User: How does this 84-residue minibinder sit on glucosamine-6-phosphate deaminase from Colwellia psychrerythraea?

Target: MQVIIFDNAQQVAENAAEWVAELINKKSNPVLGLATGSTPISLYQELVNKYKAGELSFSNTTSFNLDEYLGINEKNQQSYRHFMNENLFNHVDINKLKTFLPTCNQGENPREQGLDYEDKIAQAGGIDLQILGIGANGHIGFNEPTSSLASRTRIKTLTQQTLNDNSRLFAADEFQPTLAMTMGIATILDARYVLLMATGKSKAKAVKEMVTGPLSAVCPASSLQLHENAIVLLDKEAASELEDHEYYVWADKQNVKINQEFGLYHNY

Starting binder: GLDEMEARMLALEQQMHAIAPTGDVEGLKEVYRQFEALLREVQNEEVPEDDKRYQQRFQRQIRFFQRVARVYIRNAEAAQAANQ

A model of the two together, with the target as the first chain:
């Protein structure tokens, strides 16, 4: 696990954008794992800026999102398809026919849809770089505490807190989803690289548990300790419960040196 | 069938996580062996063509748990060495 600490959230987003741009520019058919939520918005803004500046093209990119609500209309403002269109896909040259979210419509078998999503990932050659955020409780995607570390793509019941929060976003006569299809923890760990972004003090406890705590289903993000190519980008507030920041600066420098000497760095 | 074997796998995962904080190296090694036995049962299970993808996914999940068990064993052995 490579931990890199920045002064602020904007620097985190800029560094994450360099990782994505490097992948896209190095690989002929790059495959991205993408996330929704507040944390990746700044990353997507940086990527759109790079595209508009002529620095990268998404024309050969395939993408797979972590999750989507079951039964939601893709044009609904609360859908993750809409989120991705609004924040990234509408603003770059990505082929939308190569952008995937894990959907399960009425009457479809969730087990088969999860297997089919996994097959699409494999047919694309596997995910090269998986973008992640982290929940204050250590969740990644919809994999809440106590989720199996071997979990694959499957449906999850939304938490009561999520249902309550979502009730404010839906009209009274509008369909409100109670289930989501999400990549499992093991599905996330299959990516060649995992890039996790965490900003703000509300993430500090979860970040400490992820980086220095035990490997445990109680903190799903701790599973990144199993991944050889996990990159964790933090602002100072999200890193505020980590001790000895100089150690992480030193360790990052050693990892960069070793990867450069032996050609290991960025082996997408 | 495969559904019963899945229930057994998840029960073994819960057992592994319960043992890990106790530092019981031999208990963790026994869980590893039980995952290995279950992997062989899944590999030998005759399934319809429509279930072959599920069977392959299942084998990968068991191998992943064996990897987790190895991490827990290593950590428990390191903790015992530090207490000499």

Reply: It uses its first and third helices. The binder's Asp3, Arg53 and Tyr54 face a helical stretch of the target carrying Arg111, Leu115, Asp116 and Asp119. Its Glu13, His17, Arg57, Gln61, Phe64 and Phe65 gather around the target loop from Ser148 to Arg152, and its Tyr72 reaches target Leu215. All structures and outcomes here are computed predictions, not measurements.

User: What does R57V do in the binder's third helix?

Reply: The modelled interface improves greatly. Arg57 lies against target Leu115 and Arg152 and hydrogen-bonds to the Thr153 backbone, but brings its positive charge close to that of Arg152. Valine only grazes Leu115 and Arg152, while binder Arg53 gains a salt bridge to target Glu112. Relief from repulsion probably outweighs the lost contacts. This mutant becomes the incumbent, the design that further substitutions build on and are compared with.

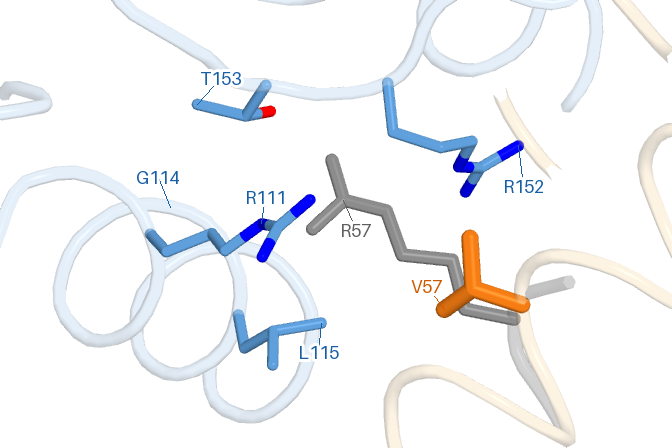
R57V, with the old side chain gray, the new one orange and target residues, including Leu115, Arg152 and Thr153, blue. Throughout, dashed lines are the polar contacts of just the one model drawn; the text follows the consensus of the predictions, so the two can differ.

User: And Y54F, on the same helix?

Reply: It is predicted to bind far worse. Tyr54 rests against target Arg111, whereas the phenylalanine mutant cannot be placed reliably. The hydroxyl seems to matter, though the contacts do not show why. Tyrosine stays.

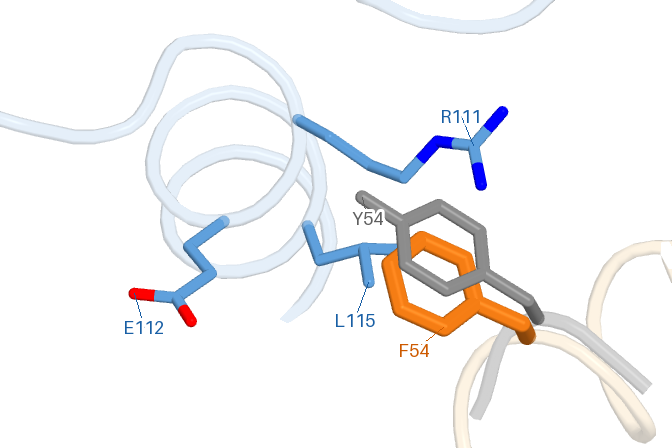
Y54F beside target Arg111, Glu112 and Leu115.

User: What about V57Q?

Reply: This mutant is predicted to bind better. Glutamine settles against target Leu115 and Arg152, which valine hardly reaches. It plausibly restores some of arginine's reach without the positive charge. The incumbent now carries Gln57.

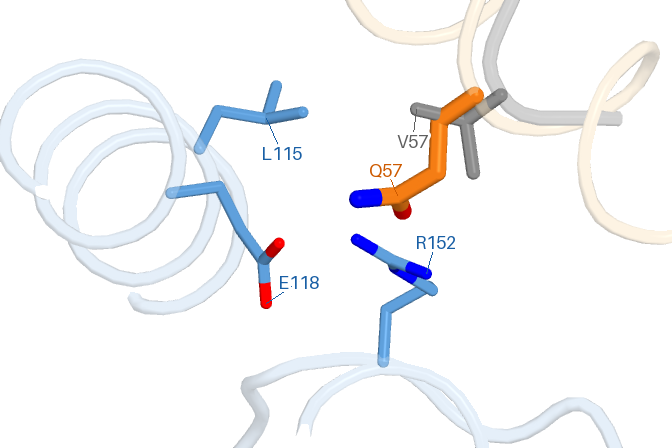
V57Q with target Leu115, Glu118 and Arg152.

User: How does F65L fare, further along that helix?

Reply: The modelled interface improves, and Leu65 joins Gln57 in the incumbent. Both side chains touch target Ala150, so the contacts leave the gain unexplained. The smaller leucine may simply fit more comfortably against the loop.

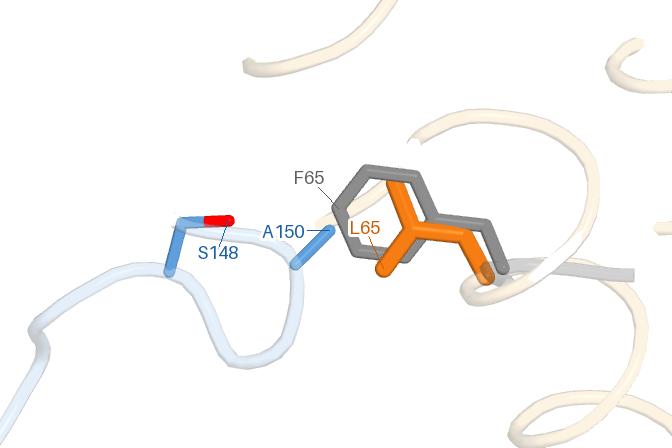
F65L near target Ser148 and Ala150.

User: And the same substitution next door, F64L?

Reply: Predicted binding is about the same. Phe64 covers a hydrophobic patch of target Leu149, Ala150, Ala186, Leu189 and Leu226. Leucine keeps only the alanines, but binder Val68 picks up target Leu215, which may compensate. The incumbent keeps Phe64.

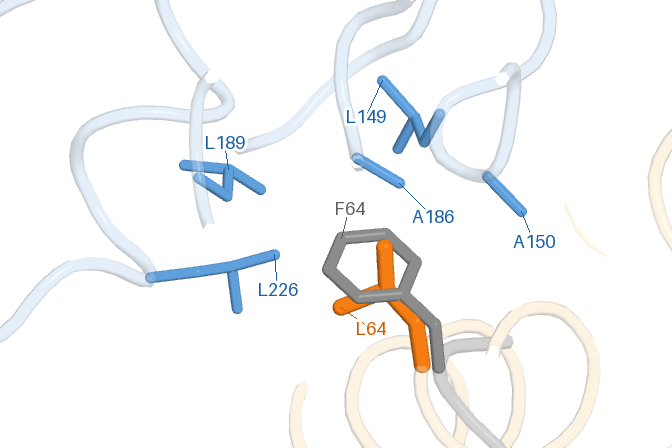
F64L among target Leu149, Ala150, Ala186, Leu189 and Leu226.

User: What happens with E6A, in the binder's first helix?

Reply: The modelled interface is essentially unchanged. Glu6 only brushes target Arg111 and alanine makes no consistent contact, suggesting a peripheral position. The substitution is not kept.

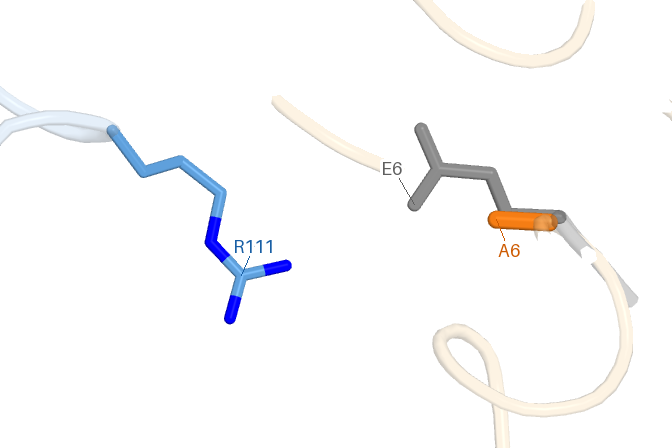
E6A with target Arg111.

User: And E13L, on that helix?

Reply: The modelled interface deteriorates sharply. Glu13 sits against target Ser148 and hydrogen-bonds both to it and to the Leu149 backbone. Leucine still touches Ser148, but its side chain can form neither bond, and binder His17 loses contact with target Leu149 and Ala217. Those bonds may hold this part of the helix in place. Glu13 stays.

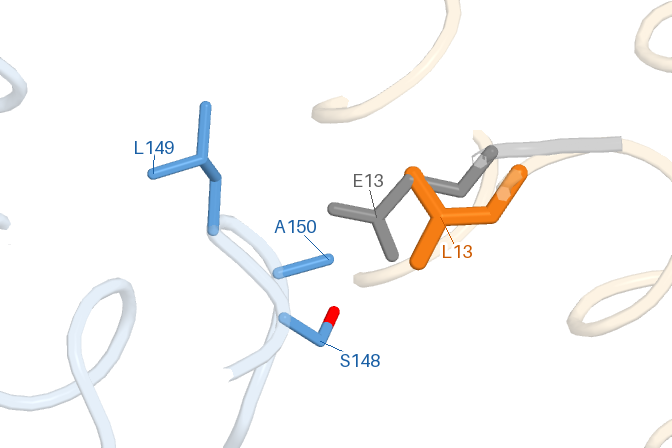
E13L beside target Ser148, Leu149 and Ala150.

User: What about a small polar residue there, E13S?

Reply: That mutant is also predicted to bind far worse and is set aside. Serine has no lasting contact with the target. Its hydroxyl can form hydrogen bonds, but the side chain is probably too short to reach the loop.

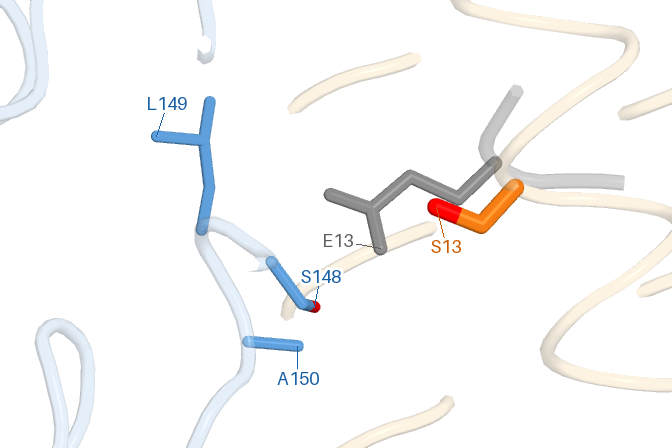
E13S with target Ser148, Leu149 and Ala150.

User: Back on the third helix, what does Q61R do?

Reply: It makes little difference to predicted binding. Arginine preserves the contacts of Gln61 with target Ala150 and Arg152 but gives up its hydrogen bond to the Ala150 backbone. That bond appears dispensable, at least in this exchange. Gln61 remains.

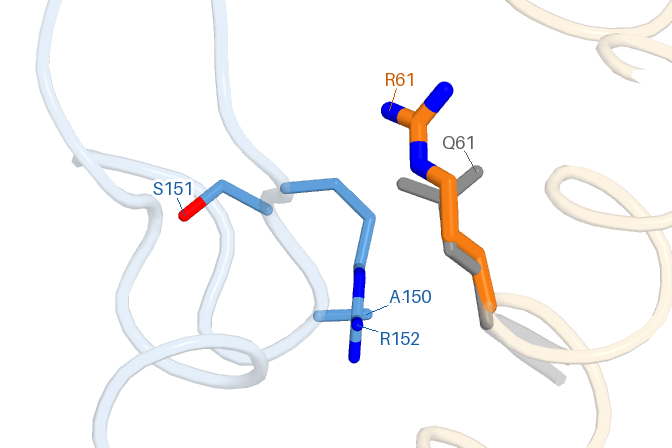
Q61R against target Ala150, Ser151 and Arg152.

User: And D3N, near the start of the binder?

Reply: The modelled interface holds about level. The salt bridge from Asp3 to target Arg111 becomes a hydrogen bond from asparagine, so a neutral polar partner seems sufficient. The incumbent retains Asp3.

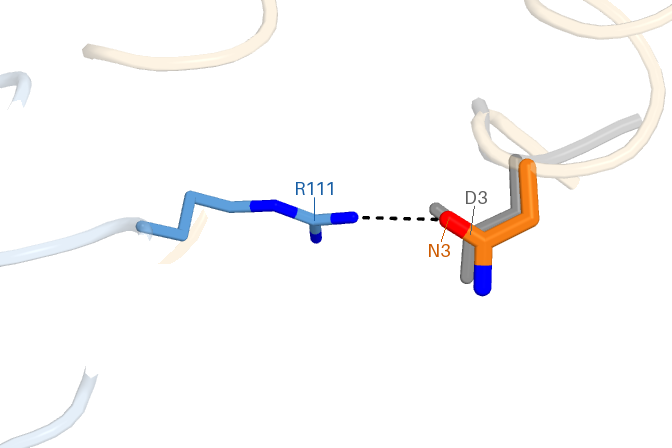
D3N beside target Arg111.

User: What comes of reversing a charge with R53E?

Reply: The mutant is predicted to bind worse. From the third helix, Arg53 leans on target Leu115 and forms salt bridges with Asp116 and Asp119. Glutamate keeps the leucine contact, but loses both bridges and puts a negative charge near Asp119, which likely accounts for the decline. Arg53 stays.

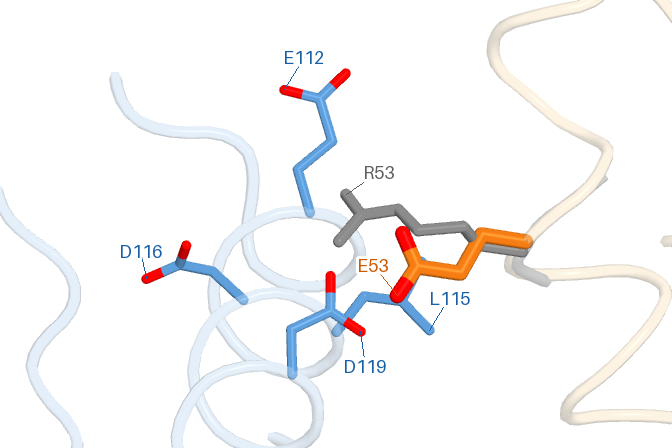
R53E with target Glu112, Leu115, Asp116 and Asp119.

User: How about F64Y?

Reply: Here the modelled interface deteriorates, so Phe64 is retained. Tyrosine meets the same target residues as phenylalanine, and the contacts alone give no reason. One possibility is the cost of burying a polar hydroxyl among leucines and alanines.

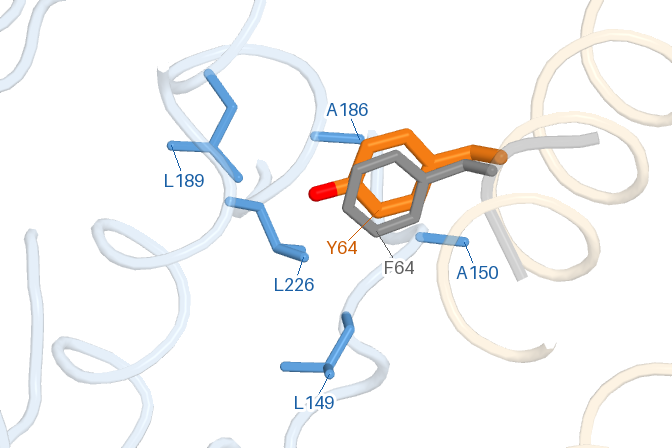
F64Y among target Leu149, Ala150, Ala186, Leu189 and Leu226.

User: What does E13R do?

Reply: It is predicted to bind far worse and is dropped. No dependable binding arrangement emerges, so there are no new contacts to interpret. Arginine's side chain donates hydrogen bonds where glutamate's accepts them, so it presumably cannot take over at target Ser148 and Leu149.

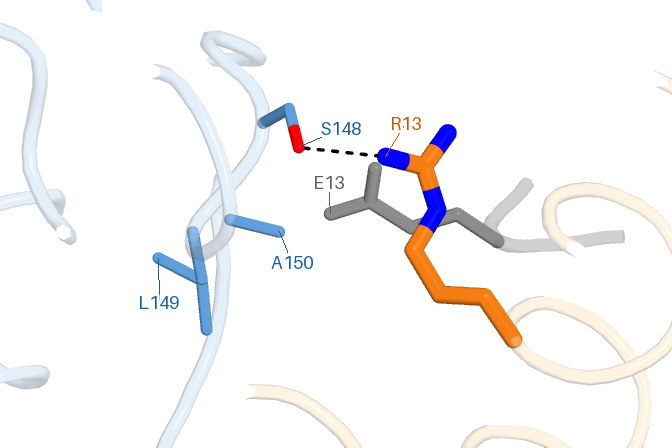
E13R near target Ser148, Leu149 and Ala150.

User: And E13H?

Reply: With histidine, the modelled interface deteriorates severely. The ring only skims target Ser148, Leu149 and Ala217, glutamate's hydrogen bonds are gone, and binder His17 again parts from target Leu149 and Ala217. The position seems to need both the reach and the bonding geometry of Glu13, which stays.

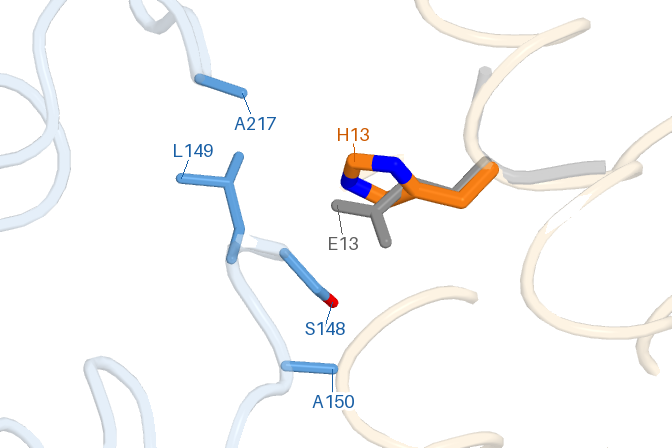
E13H with target Ser148, Leu149, Ala150 and Ala217.

User: What about R53V?

Reply: This mutant is predicted to bind worse, leaving the incumbent in place. Valine forfeits the salt bridges to target Asp116 and Asp119 and scarcely meets Leu115. Since a neutral residue also suffers, repulsion is probably not the whole explanation for R53E: the bridges themselves appear useful.

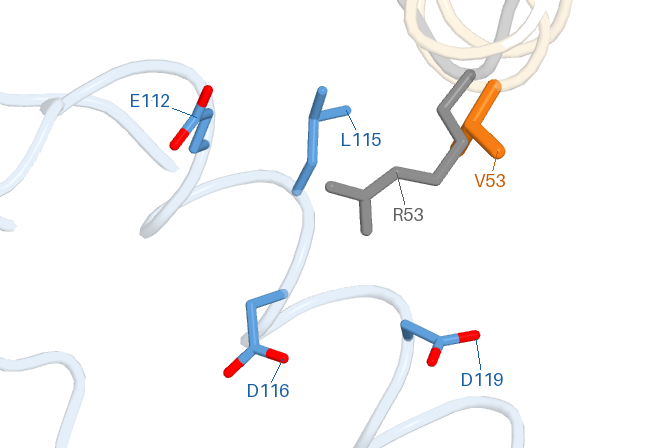
R53V beside target Glu112, Leu115, Asp116 and Asp119.

User: Which design comes out best overall?

Reply: The R57Q/F65L mutant, which is predicted to bind far better than the start and has a confidently modelled interface.

Its sequence: GLDEMEARMLALEQQMHAIAPTGDVEGLKEVYRQFEALLREVQNEEVPEDDKRYQQQFQRQIRFLQRVARVYIRNAEAAQAANQ

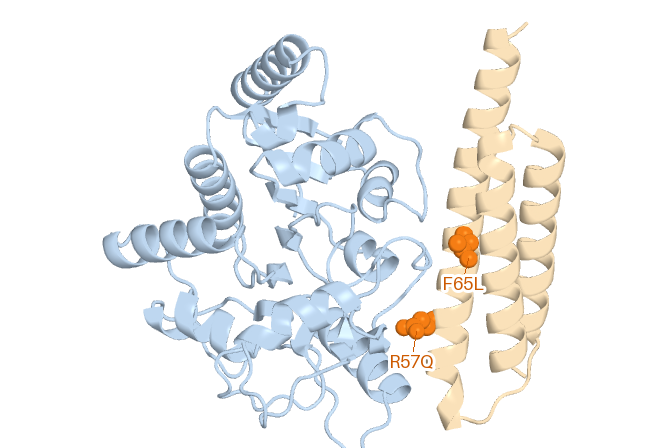
The whole complex, with the target pale blue, the binder pale orange and the R57Q/F65L side chains as orange spheres.

User: So what does this target want from a binder?

Reply: The predictions strongly favor glutamate at binder position 13, hydrogen-bonded to the target's Ser148 and Leu149, and tyrosine at 54 against its Arg111. They also favor arginine at 53 to pair with target Asp116 and Asp119, and an uncharged residue at 57 long enough to reach target Leu115 and Arg152, as glutamine is. Over the hydrophobic patch, binder position 64 takes phenylalanine or leucine, while 65 prefers leucine to phenylalanine. Positions 3, 6 and 61 each tolerate the one substitution tried.

They argue against arginine at 57 beside target Arg152, against leucine, serine, arginine or histidine at 13, and against giving up the salt bridges at 53. Even a hydroxyl depends on its surroundings: the predictions favor keeping it at 54 and leaving it off at 64.